Researcher: This site on a c-type cytochrome from Pseudomonadota mixes small hydrophobic side chains with acidic and basic ones, across helices and loops. A nanobody has to cover the greasy parts without leaving buried polar groups unpaired.

The target sequence is: MKRSHWMTVLLLGLMLPAVQSAWSADVVPANSVAKGSAVFHQTCISCHGANGKGMLPGMPDFNNPHGVLTLPETVLEQRITNGYHGGNPPPPIAMPPKGGNSSLTQTDIKNVIAYLRTTFQH

The starting nanobody is: QVQLVESGGALVQPGGSLRLSCAASGFTSSPYKMRWYRQAPGKEREWVAGMNGIDGGTSYEDSVKGRFTISRDDARNTVYLQMNSLKPEDTAVYYCNVLSYRNYWGQGTQVTVSS

A model of the two together, with the target as the first chain:
């Protein structure tokens, strides 16, 4: 059996670029803040408050222009994913992993970070 | 891919005015925050002004309030910083920033206020 049909990569040339244009790297997803708002109100609001000021002493104030929301997004993801108990003094209770909602996906966590930053950060 | 390109930086005398522009591409109708930062030689980058993409609400660093105005033109997908009553202390590289989950930065435009 000869293998001459492998020398032509015509399949790549016939690939429809139109599919790839629908997913241009320049496009930011339209609904990530709205989905993040839903996550915040369902999972986070009872501790952080609708105004982002925190409901307990020692909790971060998300409105602080030099505060926690200025940290790298990967640090914010790690803290939400794994839980966090820091500060001086720290709050009376730790932030549990995923705010206590184990069903949150990594996409949900990214969306809530987008909501927090666009809502409370300078 | 998201791209931010600043322009309009120049050398001006104290008391002068400039308008900086930031051309943005690769953004959808998604709500985001638009900001201007500046960095003077030997100093850390500092926040200057911001605009909430949802409601258009604006905020300013205290030292620029009343002198600087952030605005946007949605038809041109461009963010502006109008700078009036410029002082030597305003000398810096000015950066456009878009905040969502990630920070997107432009390359900066130089503003020099000197007699």
């Amino acid at each position: 059996m000869k293998r001459s049909h492998w020398m032509t990569v015509l399949l790549l040339g016939l690939m429809l670029p139109a599919v790839q244009s629908a997913w241009s790297a320049d496009v930011v997803p339209a609904n990530s803040v709205a989905k993040g708002s839903a996550v915040f109100h369902q999972t986070c609001i009872s501790c952080h408050g609708a105004n982002g000021k925190g409901m307990l002493p020692g909790m971060p104030d998300f409105n602080n222009p030099h505060g926690v929301l200025t940290l790298p997004e990967t640090v914010l993801e790690q803290r939400i994913t794994n839980g966090y108990h820091g500060g001086n003094p720290p709050p009376p209770i730790a932030m549990p992993p995923k705010g206590g909602n184990s069903s949150l996906t990594q996409t949900d966590i990214k969306n809530v970070i987008a909501y927090l930053r666009t809502t409370f950060q300078h | 891919q998201v791209q931010l390109v600043e322009s309009g930086g120049a050398l001006v005398q104290p008391g002068g005015s400039l308008r900086l522009s930031c051309a943005a591409s690769g953004f959808t109708s998604s709500p985001y925050k638009m900001r201007w930062y500046r960095q003077a030689p030997g100093k850390e980058r500092e926040w200057v002004a911001g605009m909430n993409g949802i409601d258009g609400g604006t905020s300013y660093e205290d030292s620029v309030k009343g002198r600087f105005t952030i605005s946007r033109d949605d038809a041109r997908n461009t963010v502006y910083l109008q700078m009036n009553s410029l002082k030597p202390e305003d000398t810096a590289v000015y950066y456009c920033n878009v905040l969502s989950y990630r920070n997107y930065w432009g390359q900066g435009t130089q503003v020099t206020v000197s007699s």

Modeller: Every structure and binding effect here is a computed estimate, not a measurement. Numbering is sequential along each chain, not by an antibody scheme. Each round is compared with the parent, the best design so far.

Researcher: The first round is P31→M + L99→Q. In CDR1, P31 grazes the target's A30, V33 and T118; in CDR3, L99 rests against its R117 and Q121. Is that affinity-enhancing, reducing or neutral?

Modeller: Strongly affinity-reducing, by prediction, with no reliable binding pose. Glutamine may suit the aliphatic stems of those target residues less than leucine, but either mutation could be responsible.

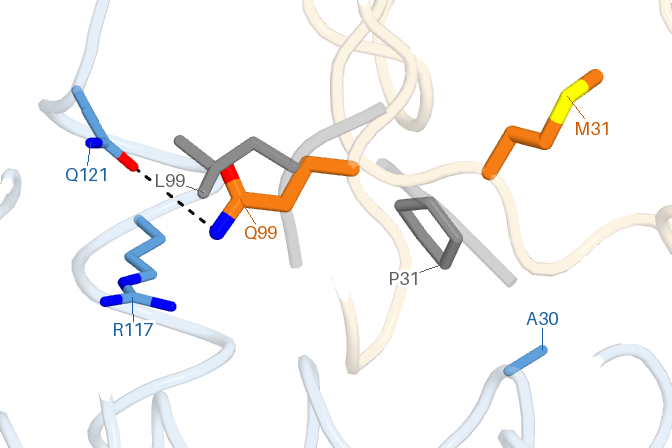
L99→Q + P31→M near target A30, R117 and Q121, with old side chains gray, new ones orange and target residues blue, as in every close-up. These views use one predicted model apiece and draw its polar contacts as dashes; a bond that most other predictions lack is treated as absent in the text.

Researcher: In CDR1, F27 packs against target V28, while T28 touches target V27 and hydrogen-bonds to the backbone of V28. Is F27→V + T28→I likely to reinforce the interaction?

Modeller: No, it is predicted to undermine it badly, and no placement is trustworthy. Isoleucine lacks threonine's hydroxyl and valine has less reach than phenylalanine; either could matter.

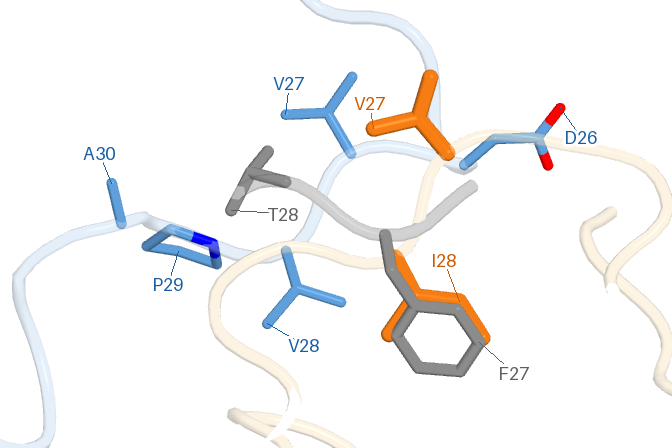
T28→I + F27→V overlaid on the parent's pose, beside target D26 through A30.

Researcher: Next is K33→D + Y101→T. CDR1's K33 contacts target Q121 and H122, bonding to the Q121 backbone. CDR3's Y101 packs against target E73, K110 and I113, hydrogen-bonds to E77, and bonds to R117 through its own backbone. Does variant or parent bind more strongly?

Modeller: The parent, by prediction, and the variant's pose is uncertain. Reversing a charge and removing a well-connected ring are both plausible costs.

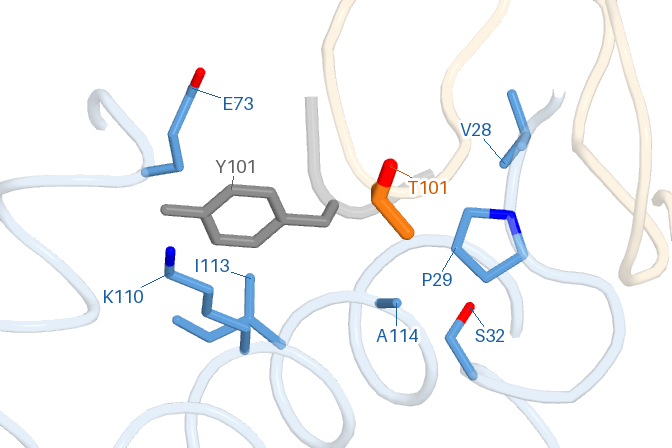
Y101→T overlaid on the parent's pose, near target E73, K110 and I113.

Researcher: CDR1's Y32 only brushes target T118, and CDR3's Y104 brushes target V28. What does Y32→G + Y104→D do to binding?

Modeller: Negative, and heavily so in the prediction, with no dependable pose. Such faint contacts don't explain it; the rings may support the binder's own loops.

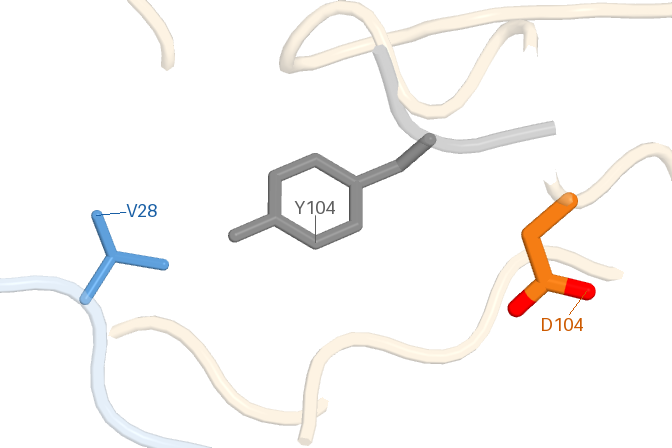
Y104→D overlaid on the parent's pose, beside target V28.

Researcher: In CDR2, I54 just reaches target V33. How would you categorise I54→W?

Modeller: As sharply affinity-reducing in the model, which cannot place the binder convincingly. Perhaps this parent's arrangement accommodates the larger ring poorly.

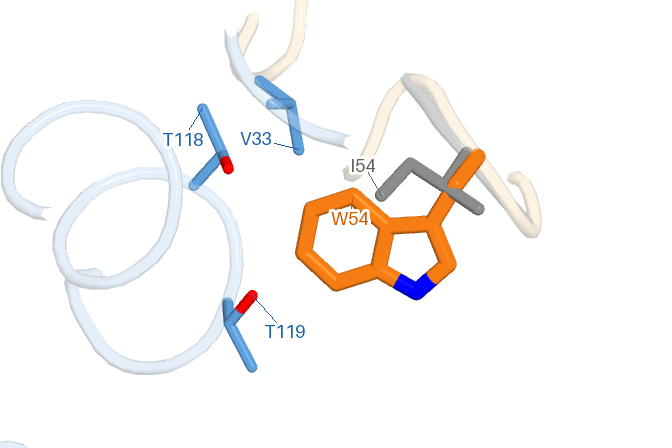
I54→W overlaid on the parent's pose, near target V33, T118 and T119.

Researcher: Would T28→Y + N103→I strengthen the interaction? T28 still meets target V27 and the V28 backbone, and CDR3's N103 skims target R117.

Modeller: No, a severe weakening is expected, without a settled pose. Tyrosine probably cannot reproduce threonine's short-range hydrogen bond, though N103→I may share the blame.

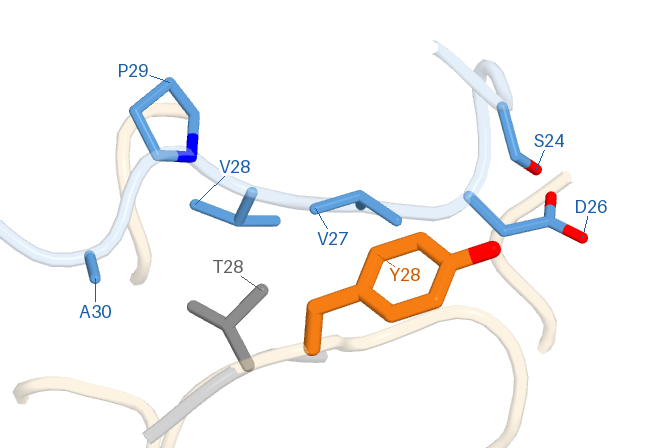
T28→Y overlaid on the parent's pose, near target D26, V27 and V28.

Researcher: Rank P31→Y + Y101→Q against the parent. P31 lightly meets target A30, V33 and T118, and Y101 lies among target E73, E77, K110, I113 and R117.

Modeller: The parent is predicted to be far stronger; the variant finds no credible pose. Glutamine can hydrogen-bond but lacks the ring's packing surface, and the bulk added at 31 could also hurt.

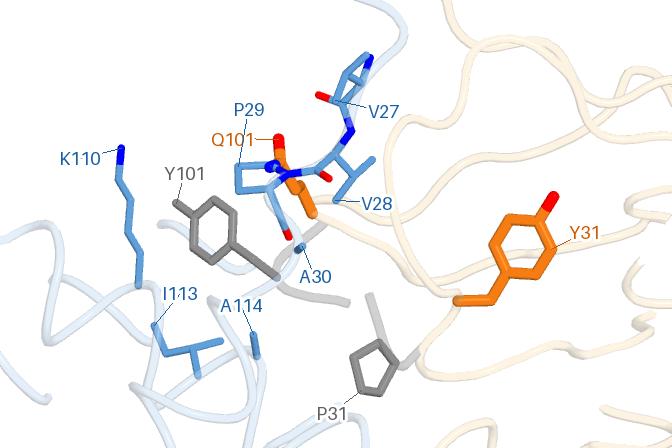
Y101→Q + P31→Y overlaid on the parent's pose, with target A30, K110 and I113.

Researcher: CDR3's R102 packs against target E73. What is the effect of R102→H?

Modeller: Positive, by prediction, so it enters the parent. H102 hydrogen-bonds to E73, and the compact ring may present its donor better than a long, flexible arginine. Elsewhere, binder Y32 gains packing with target A30, while binder F27 loses its packing with target V28 and T28 its bond to that backbone.

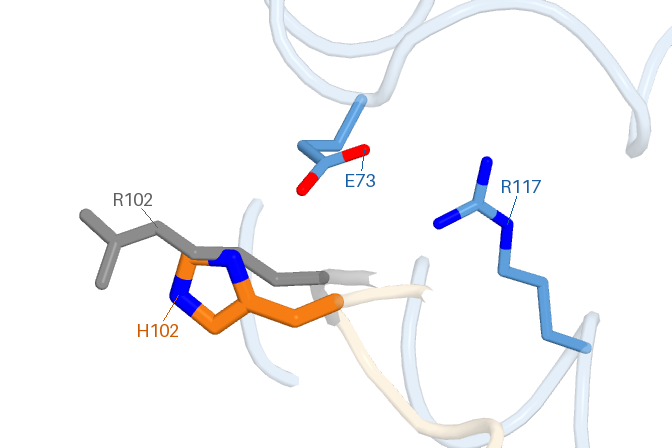
R102→H with target E73 and R117.

Researcher: Now G26→L + Y101→W. CDR1's G26 shares a backbone-to-backbone hydrogen bond with target V28. Y101 keeps its partners and also packs against target N31 and E77. Which category?

Modeller: Predicted to be strongly affinity-reducing, with the pose unresolved. Tryptophan is larger and lacks the hydroxyl, while leucine restricts a backbone that glycine leaves flexible. I cannot separate the two.

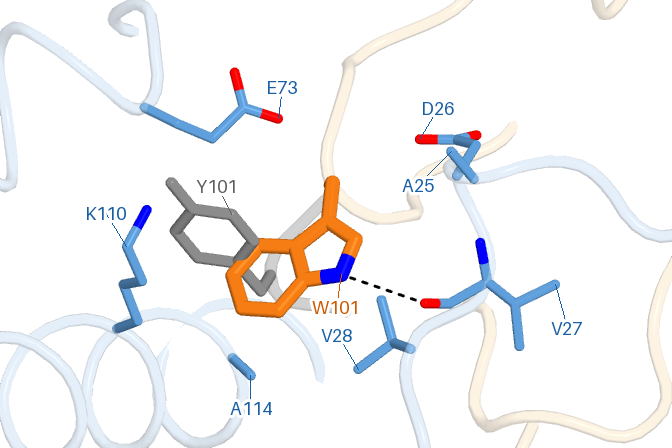
Y101→W with target V28, E73, K110 and A114.

Researcher: F27 now only grazes target V27 and V28, and P31 has no consistent target contact. Does F27→P + P31→S reinforce binding?

Modeller: Yes, it is likely reinforced in the model, and both mutations are kept. The pose shifts, with binder P27 against target V27 and binder S31 against target V33. Relocating the proline may reshape CDR1 to suit these valines, but the credit belongs to the pair.

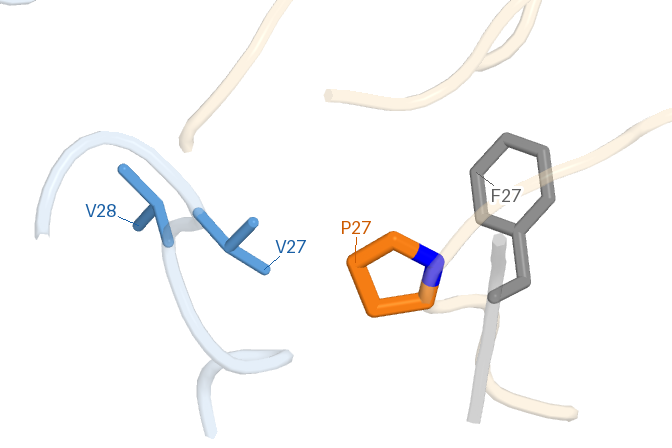
F27→P beside target V27 and V28.

Researcher: Y101 packs against target N31, E73, E77, K110 and I113, with hydrogen bonds to E77 and R117. How does Y101→F rank against the parent?

Modeller: The parent is predicted to bind much more strongly. In a shifted pose, F101 retains E73, K110, I113 and its backbone bond to R117, but loses N31 and E77. Only the hydroxyl is removed, so its bond to the E77 carboxylate probably matters greatly.

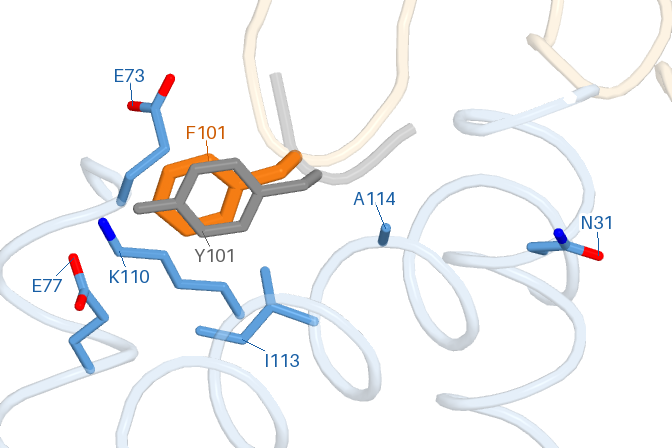
Y101→F among target N31, E73, E77, K110 and I113.

Researcher: L99 leans on target R117 and Q121, and its neighbour S100 lightly touches target V33, A114, R117 and T118. A verdict on L99→F + S100→K?

Modeller: Negative, with a large predicted loss and no convincing pose. Both side chains grow, so crowding is plausible, and lysine would bring positive charge near R117.

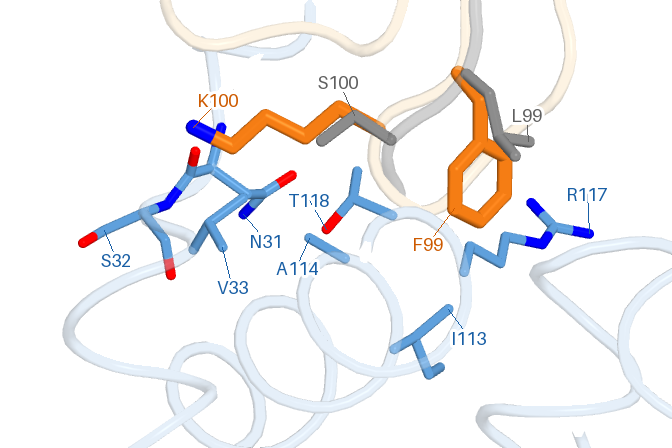
S100→K + L99→F overlaid on the parent's pose, near target V33, A114, R117 and T118.

Researcher: H102 packs against target V28 and E73 and hydrogen-bonds to E73. How do you classify the reversal, H102→R?

Modeller: Predicted affinity-reducing, by a wide margin, and the placement becomes unreliable. Histidine is thus favored in both backgrounds, suggesting that fit beside E73 counts for more than a positive charge.

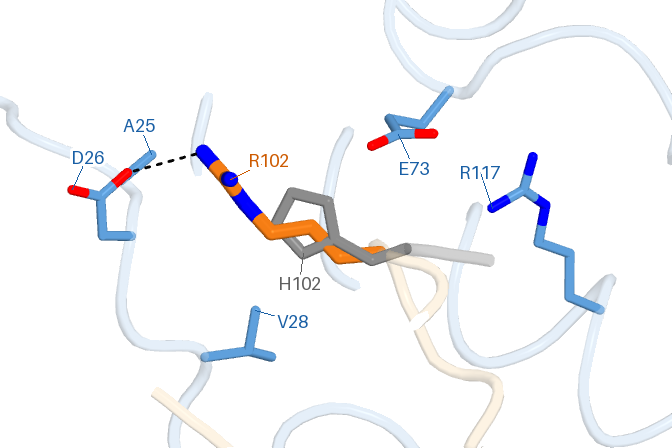
H102→R with target V28, E73 and R117.

Researcher: CDR1's S29 makes only glancing contact with target A30. Is S29→I likely to reinforce the interface?

Modeller: No, the model has it greatly undermined and offers no firm pose. That contact explains little; a branched hydrophobic residue may disturb the loop's shape.

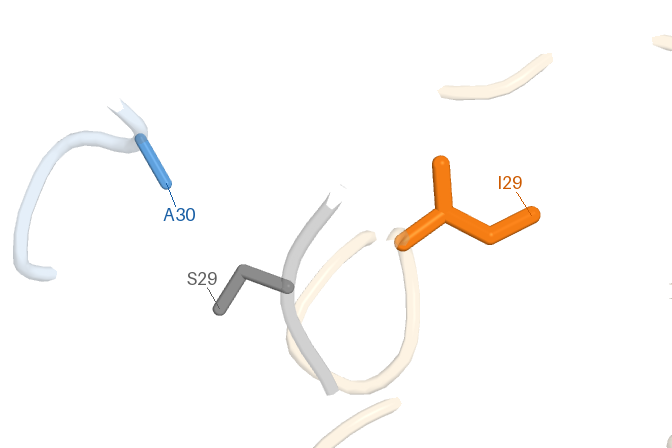
S29→I overlaid on the parent's pose, beside target A30.

Researcher: At this point G26 has no lasting target contact, and I54 packs against target V33. Which binds more strongly, G26→E + I54→W or the parent?

Modeller: The variant appears stronger in the prediction and becomes the parent. The pose shifts: W54 covers target V33 and T118, E26 grazes target V27, and Y101 stops packing against E77 but keeps the hydrogen bond. The broad indole plausibly suits the methyl groups of valine and threonine. Yet I54→W alone fares badly in the starting design, so any benefit seems to depend on E26 or the intervening mutations.

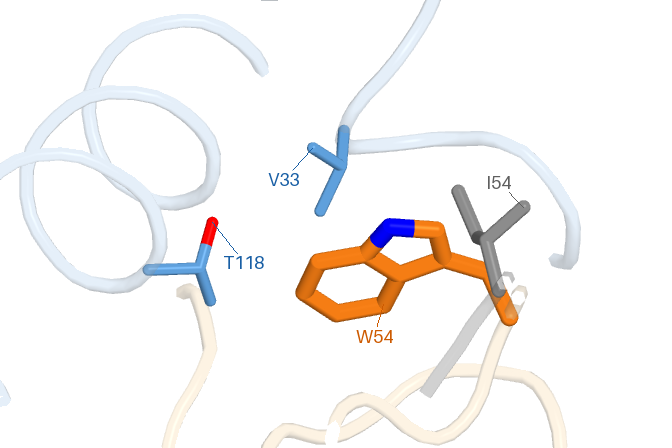
I54→W beside target V33 and T118, with the old binder overlaid on the new pose.

Researcher: Y32 now packs against target V28, and binder R35 hydrogen-bonds to the backbone of target H122. What is the effect of Y32→I + R35→L?

Modeller: Negative; the computed drop is large and no pose is secure. Leucine cannot supply arginine's hydrogen bond, and isoleucine may cover V28 less well than a ring.

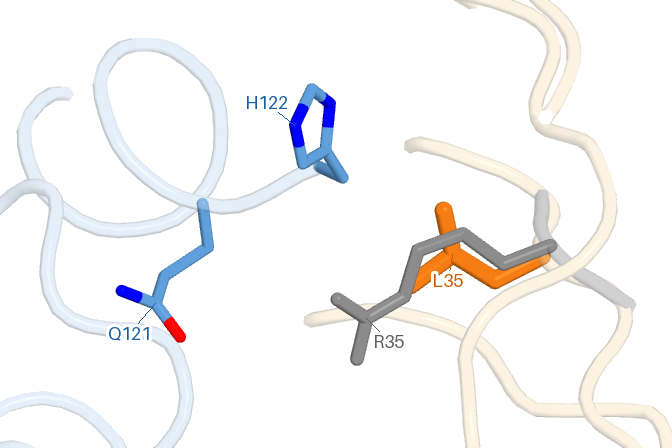
R35→L overlaid on the parent's pose, near target Q121 and H122.

Researcher: Categorise Y32→I + Y101→G. Y32 sits against target V28, while Y101 packs against target E73, K110 and I113 and bonds to E77 and R117.

Modeller: Strongly affinity-reducing, as modelled, with no believable pose. Glycine gives up both ring and hydroxyl, which could suffice, so the cost of Y32→I stays unknown.

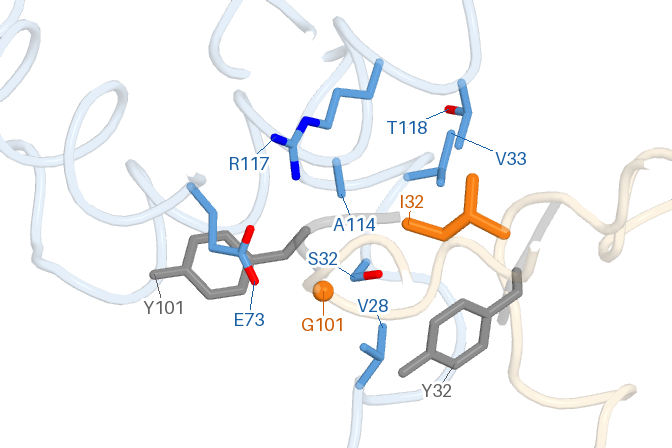
Y101→G + Y32→I overlaid on the parent's pose, near target V28, E73 and R117.

Researcher: With Y101 making those same contacts, would Y101→H reinforce the interaction?

Modeller: No, it is predicted to undermine it severely, leaving the pose in doubt. Histidine is aromatic and can donate a hydrogen bond, but is probably too short to reach E77 while packing as tyrosine does.

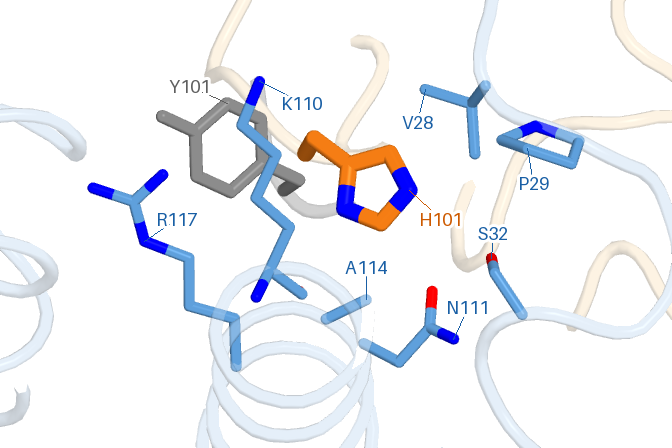
Y101→H overlaid on the parent's pose, near target K110, A114 and R117.

Researcher: Which design comes out best overall?

Modeller: The one carrying G26→E + F27→P + P31→S + I54→W + R102→H. It is predicted to bind far better than the start, though its modelled interface is only moderately certain.

Its sequence is: QVQLVESGGALVQPGGSLRLSCAASEPTSSSYKMRWYRQAPGKEREWVAGMNGWDGGTSYEDSVKGRFTISRDDARNTVYLQMNSLKPEDTAVYYCNVLSYHNYWGQGTQVTVSS

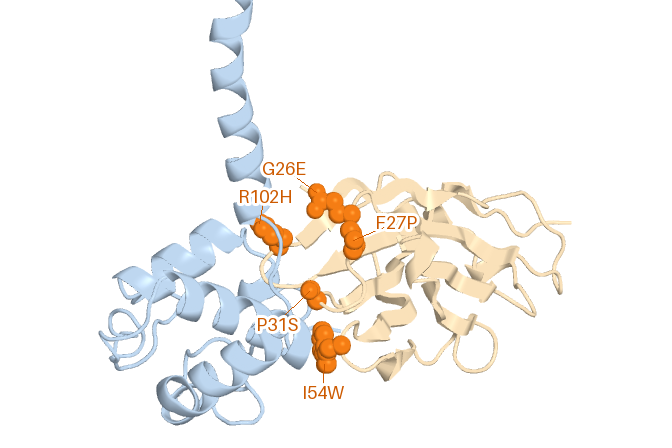
The whole final complex, with the target pale blue, the binder pale orange and side chains that differ from the start as orange spheres.

Researcher: So what does this target want from a binder?

Modeller: The predictions most clearly favor tyrosine at binder position 101, with its ring against target E73, K110 and I113, its hydroxyl to E77 and its backbone to R117. Next door they favor histidine over arginine at 102, hydrogen-bonded to E73.

Target V28 is covered by binder S31, Y32 and S100, with S31 also bonding to its backbone. Binder W54 spans target V33 and T118, though that ring is favored only alongside the other retained mutations.

Toward the target's chain end, binder K33 bonds to the backbones of T118 and Q121, and R35 to that of H122. Framework W47 packs against target H122, and binder L99 against target R117. Long donors at 33 and 35 and leucine at 99 look worth keeping, although they change only in paired mutations and W47 is untested.

The predictions argue against replacing Y101, even with another aromatic, and against isoleucine at 29. More tentatively, they discourage extra bulk at 99 and 100 and stripping the rings from 32 and 104, since a light contact with the target does not make a residue free to change.